# Reading an Antibody Interface on a Carrier Domain, One Step at a Time

Target, a carrier domain-containing protein from Sorangium: MKVRTKADVWRCVLETVEELMEDLDQEPGELTPDLTLMGDLGIKSMDVIHLILLLKDRIGRSLTYKDVFGEEQQPPGDLSLAQLSDLVCRGLRITA

Starting binder, an antibody Fv with heavy chain (H:) and light chain (L:): VH: EVQLVESGGGLVQPGGSLRLSCAASGFPVGIVSIHWVRQAPGKGLEWVGWIFVRIGLTNYADSVKGRFTISADTSKNTAYLQMNSLRAEDTAVYYCARIEYDRSIPARRWTQTDYWGQGTLVTVSS VL: DIQMTQSPSSLSASVGDRVTITCRASQDINGYRAWYQQKPGKAPKLLIYSDTRLQSGVPSRFSGSGSGTDFTLTISSLQPEDFATYYCQQQSIHTATFGQGTKVEIK

Backbone model:
């Protein structure tokens, strides 16, 4: 699948989070843009590495932790799925 | 067969520099996380830092941040620990370790495995 | 960096005893907990990762439990090969801090 738009990125994020949650033996339920990675979905710091790897494979493009979260490798605060999608769009330079 | 071999340890004076190598075989060094862990004689384990080339991530323990640099050369399949401004408290056996999260296909679970080198001794002494 | 404090620092036990080692983190950094075993002159070996999951080949007598900043390693029936030093670790993207270790010796 080619990823060209913000809607494409959102779909990839959803599918990746569903795959990650299944790999963690969890049922995510309905994923909505406002659900948060840590508070709502229970995703741990190290799970973000798996999220990036799965997302990278699904998108088929080079994507690093720094591309998404920047030079400061401080933990971001808890992120919603919408916020994560926006960060991935910026890392891929997708604006539309 | 997965194998890690550290080299480059030795005696160095305080304030000096030393570069350790972690030669990997059986896997590409760039697709896994490589950790440096040290153990002073008769003491416990201390995490030094790690590199994960594939996702562009490096991090360091506070005790070495600013003095040590971890890098990898994927063409030589080797990770490095560059140690500068060495102090007596840096005296330790230095291990490199591969800590890999493998995805289990039948169960679709992420599992963690570890592979360690045998270590290389660094002595910082006048 | 966080501090990881293990209790006890050493213990003596007999084969067949139930052994419990505790670990306290100075703060919860949204990380996973791991436990390592180390025998003299050897590199460490991962026993438990992701809080409670056993590494492949680790006997079921080992178990991990706990939440927040407090967690434990239990050996339900100590075997002769279990005399070693055990380390807890909290794993995150930023740090992978070890506890100071607990030496388990034969009584």
């Amino acid at each position: 699948m080619k990823v060209r738009t913000k809607a494409d990125v959102w779909r990839c994020v959803l599918e990746t989070v569903e795959e990650l949650m299944e790999d963690l033996d969890q049922e995510p339920g309905e994923l909505t843009p406002d659900l948060t990675l840590m508070g709502d979905l229970g995703i741990k710091s190290m799970d973000v590495i798996h999220l990036i790897l799965l997302l990278k494979d699904r998108i088929g493009r080079s994507l690093t932790y720094k591309d998404v979260f920047g030079e400061e490798q401080q933990p971001p605060g808890d992120l919603s799925l919408a916020q994560l999608s926006d960060l991935v769009c910026r890392g891929l330079r997708i604006t539309a | 067969e997965v194998q890690l071999v550290e080299s480059g340890g030795g005696l160095v004076q305080p304030g000096g520099s030393l570069r350790l190598s972690c030669a990997a075989s059986g896997f590409p060094v760039g697709i896994v996380s490589i950790h440096w862990v040290r153990q002073a004689p008769g003491k416990g384990l201390e995490w030094v830092g790690w590199i994960f080339v594939r996702i562009g991530l490096t991090n360091y323990a506070d005790s070495v941040k600013g003095r040590f640099t971890i890098s990898a050369d994927t063409s030589k399949n080797t990770a490095y620990l560059q140690m500068n401004s060495l102090r007596a408290e840096d005296t330790a056996v230095y291990y490199c370790a591969r800590i890999e999260y493998d995805r289990s296909i039948p169960a679709r679970r992420w599992t963690q495995t570890d592979y360690w080198g045998q270590g290389t001794l660094v002595t910082v002494s006048s | 960096d966080i501090q990881m404090t293990q209790s006890p620092s050493s213990l003596s036990a007999s084969v067949g005893d139930r052994v419990t080692i505790t670990c306290r983190a100075s703060q919860d950094i949204n990380g996973y907990r791991a436990w390592y075993q180390q025998k003299p002159g050897k590199a460490p070996k991962l026993l438990i990762y992701s809080d409670t999951r056993l590494q492949s080949g680790v006997p079921s007598r080992f178990s991990g439990s706990g939440s927040g900043t407090d967690f434990t390693l239990t050996i339900s029936s100590l075997q002769p090969e279990d005399f070693a030093t055990y380390y807890c670790q909290q794993q995150s993207i930023h740090t992978a801090t070890f506890g100071q270790g607990t030496k388990v010796e034969i009584k």

Residues are numbered sequentially along each chain, and binder residues always carry H: or L:. The structures are models, and every effect on binding is computed from them, not measured.

The site centers on a target helix. Ile49, Ile52 and Leu53 give it a greasy face, Lys56 and Asp57 add charge at one end, and Ser45, Met46 and Asp47 lie at the other. Tyr65, Gln73 and Pro75 flank it on one side, and acidic Glu22 and Asp23 sit on a neighboring helix. The heavy chain covers the greasy face mainly with CDR-H2, while the light chain reaches the Ser45 end.

Each step mutates the template, the best design so far. Try to guess each result before reading on.

## Step 1: H:110

What happens when H:W110L replaces a large aromatic in CDR-H3 with a smaller aliphatic side chain? Computed binding stays about level, and the template is unchanged. H:Trp110 hydrogen-bonds to target Asp23 and packs against Asp23 and His50. H:Leu110 makes no lasting contact, and H:Tyr101 also loses His50. Since so much contact goes at so little cost, the tryptophan probably contributes little here.

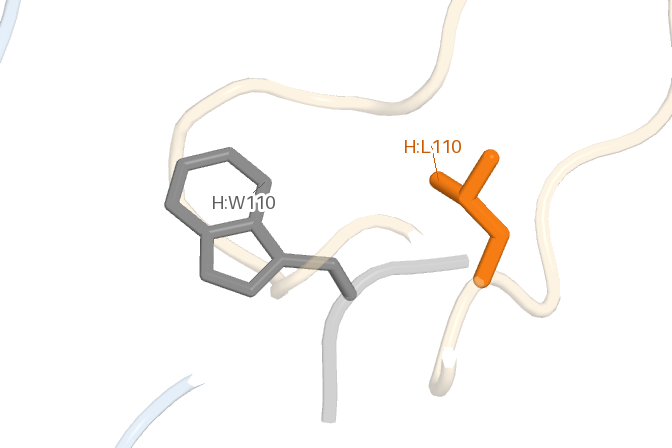
H:W110L, with the old side chain gray and the new one orange, the old binder being laid onto the new pose; no target residue is close enough to be drawn in blue. Only one of the repeated predictions is pictured each time, with dashes for its possible hydrogen bonds; the text goes by what most predictions agree on, which may be fewer bonds.

## Step 2: H:52 and H:108

Can CDR-H2 accept a polar side chain through H:F52Q, while H:R108K makes a like-for-like charge swap in CDR-H3? The pair is predicted to impair binding, so the template stays. H:Phe52 packs on target Ile49 and Leu53, whereas H:Gln52 keeps only Leu53. H:Lys108 grazes Glu22 and Asp23 just as the arginine does. H:Arg54 also loses its backbone hydrogen bond to Lys56. A polar side chain probably suits the greasy helix face less well, though the two mutations are not separated.

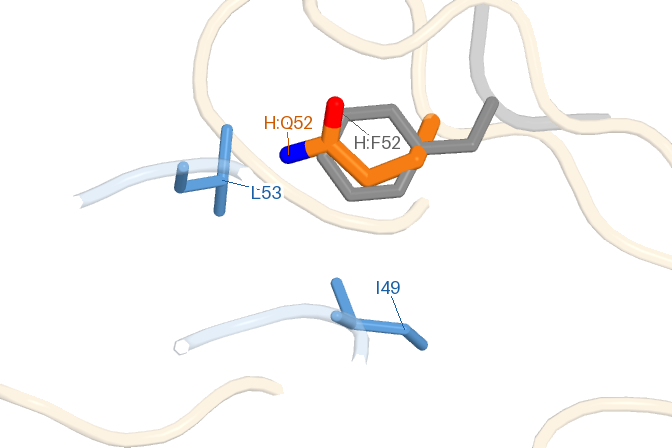
H:F52Q beside target Ile49 and Leu53.

## Step 3: H:55 and H:103

How does the interface respond to H:I55T in CDR-H2 together with H:R103G in CDR-H3? The modelled interface deteriorates sharply, and neither mutation is kept. H:Ile55 packs on target Ile49 and Leu53 and shares a backbone-to-backbone hydrogen bond with Tyr65; H:Arg103 forms salt bridges with Glu19 and Asp23. After the change, neither residue can be placed reliably. One swap removes greasy surface and the other removes charge, so either could contribute.

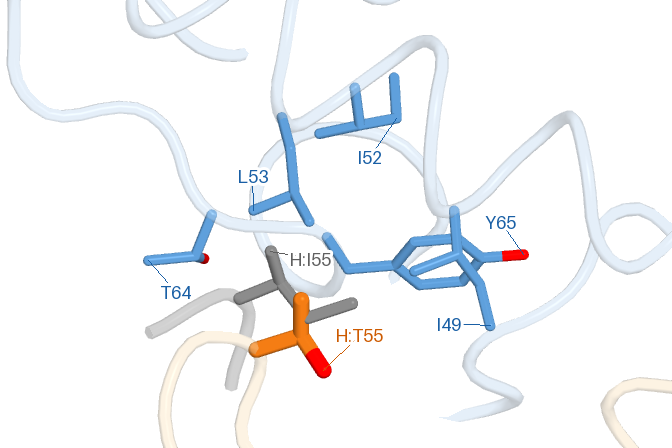
H:I55T with target Ile49, Ile52, Leu53, Thr64 and Tyr65.

## Step 4: H:54 and L:94

Does it matter if H:R54S trims a charged CDR-H2 side chain while L:H94Y enlarges an aromatic one in CDR-L3? The prediction barely moves, and the template carries on as it was. H:Arg54 packs on target Leu53 and pairs with Asp57, but also sits near the like-charged Lys56. H:Ser54 keeps only the backbone hydrogen bond to Lys56. L:Tyr94 still packs on Pro75, as the histidine does. Serine gives up a favorable and an unfavorable charge contact together, which may be why little changes.

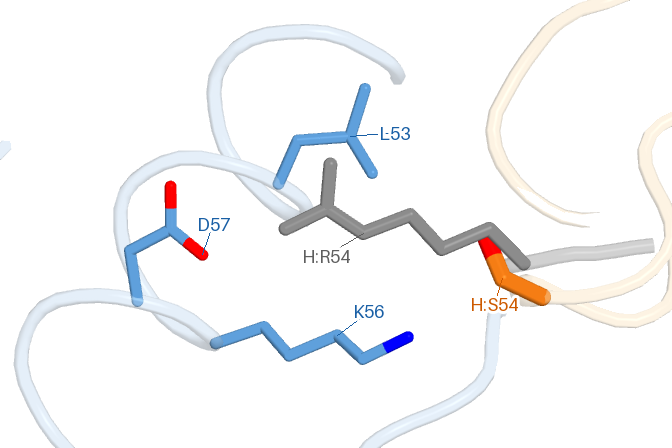
H:R54S near target Leu53, Lys56 and Asp57.

## Step 5: L:94

What if L:H94T, made alone, removes the aromatic ring from this CDR-L3 position? Again computed binding is about the same, and the mutation is not adopted. Histidine and threonine both pack on target Pro75. This contact apparently does not depend on an aromatic ring.

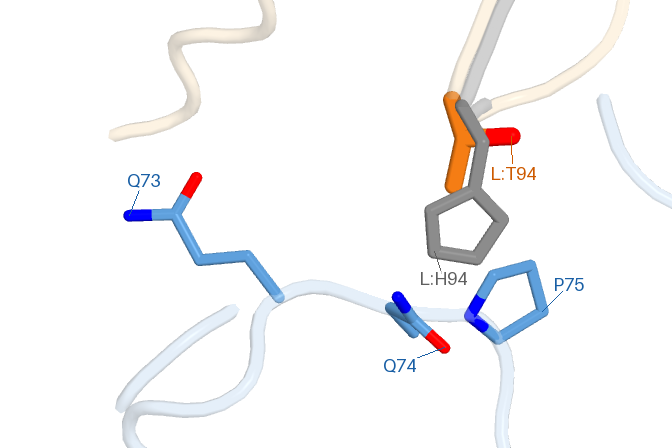
L:H94T beside target Gln73, Gln74 and Pro75.

## Step 6: H:55 and H:109

Is H:I55V a gentler change in CDR-H2, here alongside H:R109N in CDR-H3? The pair comes out roughly even with the template, which remains in place. H:Val55 still packs on target Ile49 and Leu53, adds Tyr65, and keeps the backbone hydrogen bond to Tyr65. H:Asn109 loses a light touch on Asp23, and H:Arg103 loses its salt bridge with Glu19. Valine is smaller than isoleucine but still greasy, which probably helps it fit.

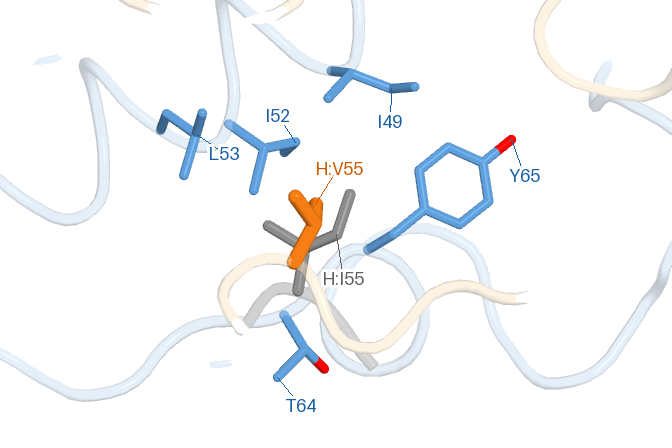
H:I55V with target Ile49, Ile52, Leu53, Thr64 and Tyr65.

## Step 7: H:101 and L:30

Can H:Y101R put a charge in CDR-H3 while L:N30I makes CDR-L1 greasier? The modelled interaction gets much weaker, and the template holds. H:Tyr101 packs on target His50. L:Asn30 packs on Met38 and Lys44, and its side chain hydrogen-bonds to the backbone of Ile43. Neither replacement settles into a dependable position. Isoleucine's side chain cannot form that hydrogen bond, a likely part of the loss, but the arginine may matter too.

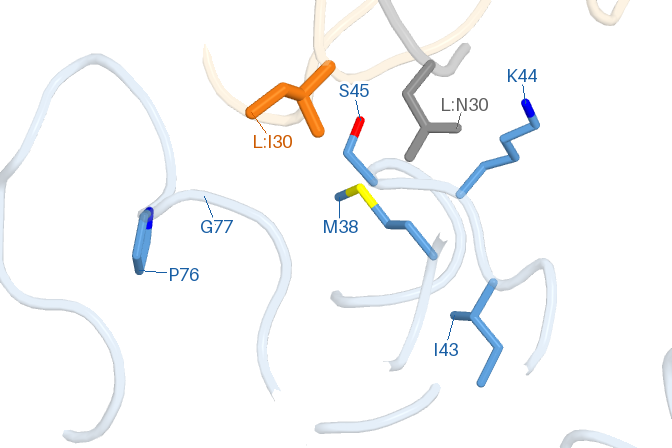
L:N30I near target Met38, Ile43, Lys44, Ser45, Pro76 and Gly77.

## Step 8: L:92 and L:93

How much do two small trims in CDR-L3, L:S92A and L:I93V, change? Together they come out behind in the prediction, so both are dropped. L:Ile93 packs on target Ser45, Val48, Ile49 and Tyr65, and its backbone hydrogen-bonds to Ser45. L:Val93 keeps only packing on Ser45. L:Ala92 gains a backbone-to-backbone hydrogen bond with Met46, and L:His94 picks up Ile49 and Tyr65. The shorter valine may fill the space less well, though the step cannot assign the loss to one mutation.

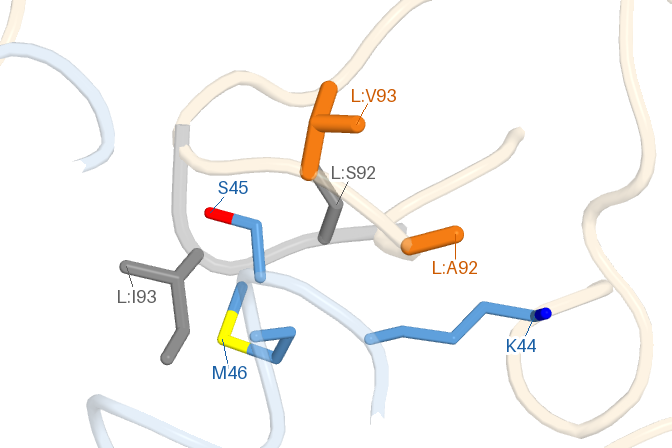
L:I93V and L:S92A near target Lys44, Ser45 and Met46, with the old binder laid onto the new pose.

## Step 9: H:56 and H:110

Would H:W110K place a useful positive charge near the acidic helix, with H:G56H adding bulk to CDR-H2? Computed binding goes down, and the template stays put. H:Lys110 finds no lasting contact, despite the tryptophan's earlier hydrogen bond to target Asp23. H:His56 packs on Thr64, where glycine only grazes Lys66 and Gln73. Step 1 also empties position 110 of contacts without a clear penalty, so that loss alone does not explain this result.

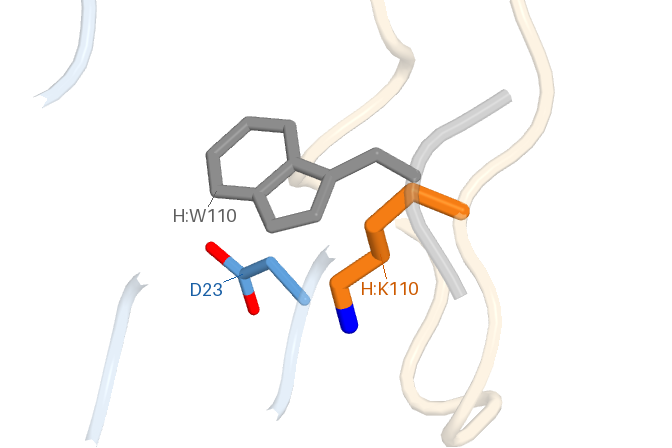
H:W110K near target Asp23, with the old binder laid onto the new pose.

## Step 10: H:57 and L:53

What do H:L57Q in CDR-H2 and L:R53D in CDR-L2 do together? They are predicted to impair binding by a wide margin, and neither goes forward. H:Leu57 packs on target Tyr65 and Gln73, while L:Arg53 only skims Leu24. Both new residues lack a trustworthy placement. Replacing a greasy side chain with a polar one beside Tyr65 is a plausible cause, but the charge reversal at L:53 is not ruled out.

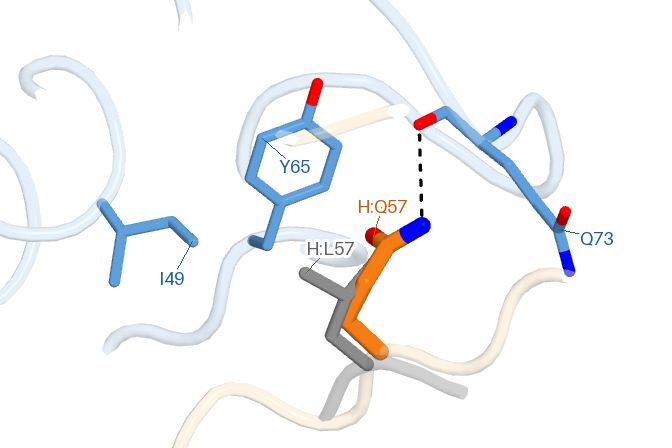
H:L57Q with target Ile49, Tyr65 and Gln73.

## Step 11: H:54

What if H:R54E reverses the charge at this CDR-H2 position? Computed binding goes up, and the mutation joins the template. H:Glu54 forms a salt bridge with target Lys56 and packs on it and Leu53. Meanwhile H:Arg103 loses its salt bridges with Glu19 and Asp23 but packs on Leu53, and H:Tyr101 loses His50. The likely reason for the gain is charge: glutamate attracts Lys56, which arginine repels.

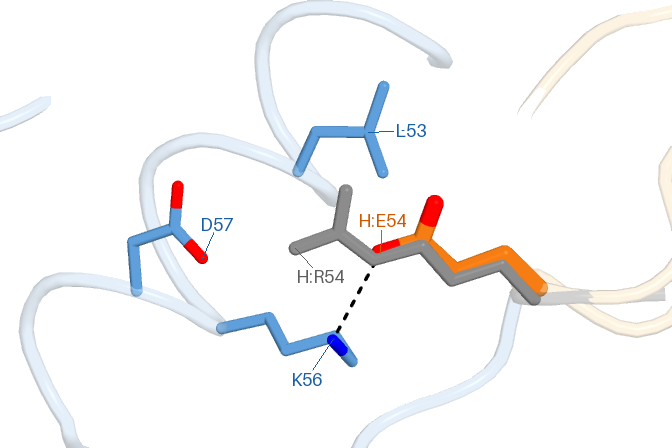
H:R54E with target Leu53, Lys56 and Asp57.

## Step 12: H:55 and L:93

Can two greasy residues be exchanged for other greasy ones, with H:I55L in CDR-H2 and L:I93M in CDR-L3? The modelled interface deteriorates, and the template keeps both isoleucines. H:Leu55 retains target Ile49, Leu53 and the backbone hydrogen bond to Tyr65, but loses Ile52. L:Met93 keeps all the isoleucine's contacts and adds Pro75. These contacts do not account well for the drop.

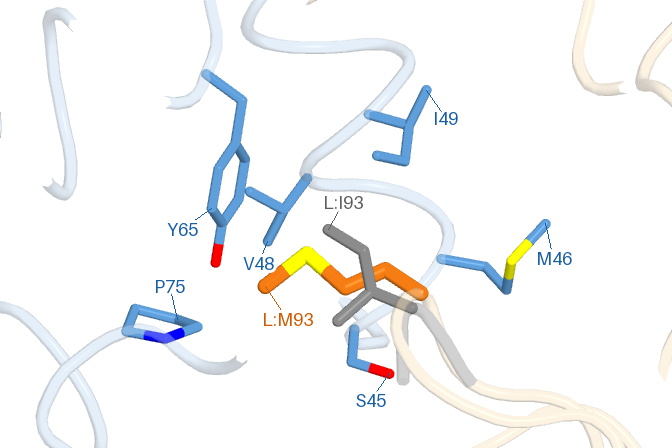
L:I93M with target Ser45, Met46, Val48, Ile49, Tyr65 and Pro75.

## Step 13: L:92

Is there room for a large aromatic at L:92, through L:S92F? The result is close to a tie, so the template does not change. Both serine and phenylalanine touch target Ser45 and Met46 only lightly, while neighboring L:Gln91 loses its packing on Met46. The extra bulk seems to find little new surface to use.

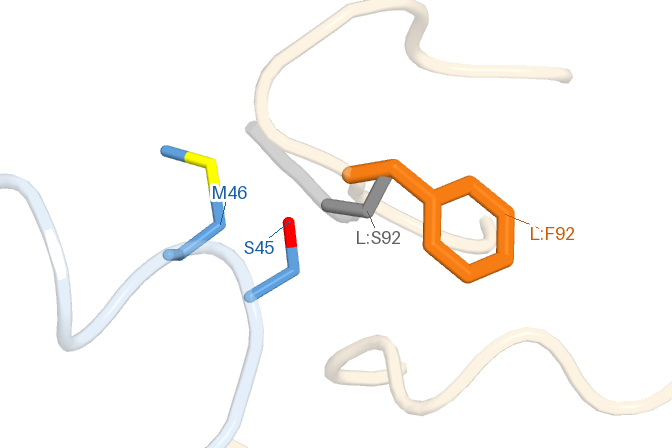
L:S92F beside target Ser45 and Met46.

## Step 14: H:31 and L:94

What follows from H:I31T in CDR-H1 and L:H94N in CDR-L3? No clear difference appears in the prediction, and the template goes on unaltered. H:31 has no lasting target contact before or after. At L:94, histidine and asparagine both pack on target Gln74. The unchanged contacts fit the flat result.

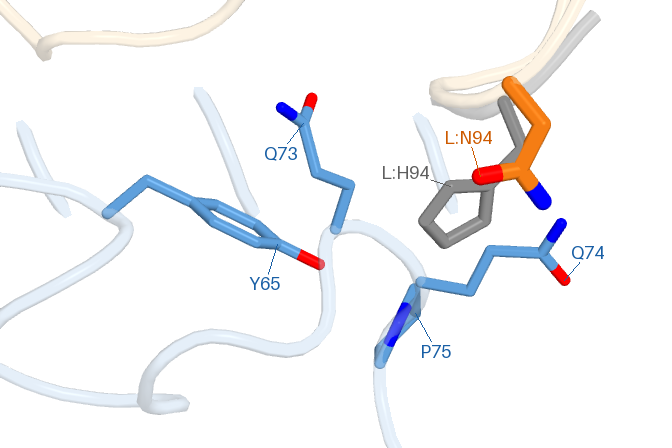
L:H94N near target Tyr65, Gln73, Gln74 and Pro75.

## Step 15: H:110 and L:92

How do H:W110L and L:S92A, both seen earlier in other settings, behave together on the current template? The pair is predicted to improve binding, and both mutations are carried forward. H:Trp110 packs on target His50 and Leu53; H:Leu110 keeps His50. L:Ala92 touches Ser45 and Met46 as lightly as serine does. L:His94 gains Pro75, while L:Gln91 loses Met46. The contacts do not explain the gain, and neither mutation can claim it alone.

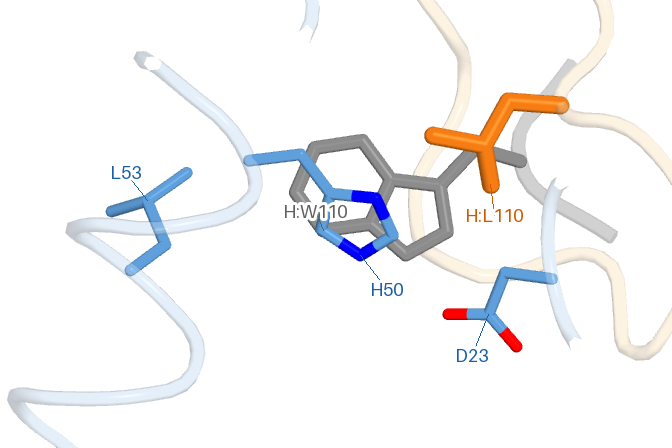
H:W110L with target Asp23, His50 and Leu53.

## Step 16: H:56 and L:93

Finally, what do H:G56D in CDR-H2 and L:I93T in CDR-L3 do? The prediction falls far behind, and the template stands. H:Asp56 packs on target Thr64. L:Thr93 merely brushes Ser45 and Met46, losing the isoleucine's backbone hydrogen bond to Ser45 and its packing on Val48, Ile49 and Tyr65. A new salt bridge between H:Arg103 and Asp57 does not make up the difference. Threonine's smaller, more polar side chain probably hurts, but H:Asp56 may share the blame.

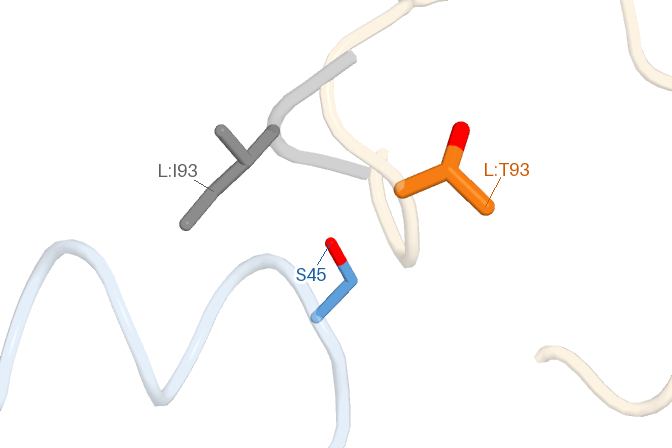
L:I93T near target Ser45, with the old binder laid onto the new pose.

## The final design

The best design is the template from step 15. It carries H:R54E, H:W110L and L:S92A, and is predicted to bind far better than the start.

Final binder: VH: EVQLVESGGGLVQPGGSLRLSCAASGFPVGIVSIHWVRQAPGKGLEWVGWIFVEIGLTNYADSVKGRFTISADTSKNTAYLQMNSLRAEDTAVYYCARIEYDRSIPARRLTQTDYWGQGTLVTVSS VL: DIQMTQSPSSLSASVGDRVTITCRASQDINGYRAWYQQKPGKAPKLLIYSDTRLQSGVPSRFSGSGSGTDFTLTISSLQPEDFATYYCQQQAIHTATFGQGTKVEIK

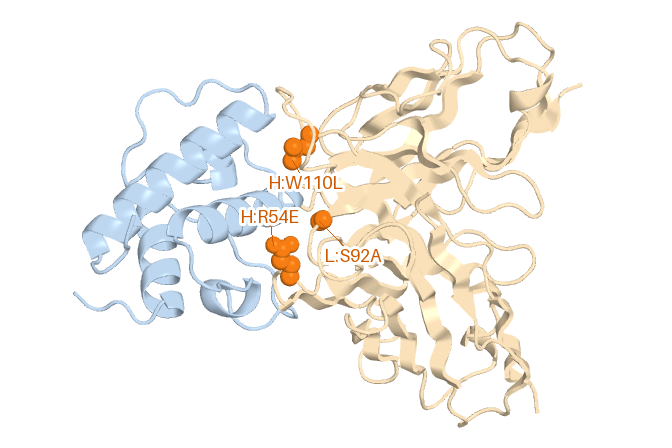
The whole final complex, with the target pale blue, the binder pale orange, and the side chains that differ from the start shown as orange spheres.

## What this target wants from a binder

The predictions favor a greasy CDR-H2 over target Ile49, Leu53 and Tyr65. Keep H:Phe52, H:Ile55 and H:Leu57: polar replacements appear only in losing pairs, although valine at H:55 holds level in its pair. H:Trp50 also packs here but is never tested.

At H:54, choose a negative charge to meet Lys56. This is the clearest lesson, because glutamate is tested alone.

At L:93, keep isoleucine. Valine, methionine and threonine all sit in losing pairs, so the evidence is consistent but never isolated. Keeping L:Asn30, whose side chain hydrogen-bonds to the target's Ile43 backbone, is also prudent, as is keeping H:Gly56, since both replacements there fall in losing pairs.

Other positions are more forgiving. L:94 accepts several side chains with little predicted change, H:110 does not need tryptophan, and L:92 does not need bulk. Avoid placing polar groups against the greasy helix face or a positive charge beside Lys56.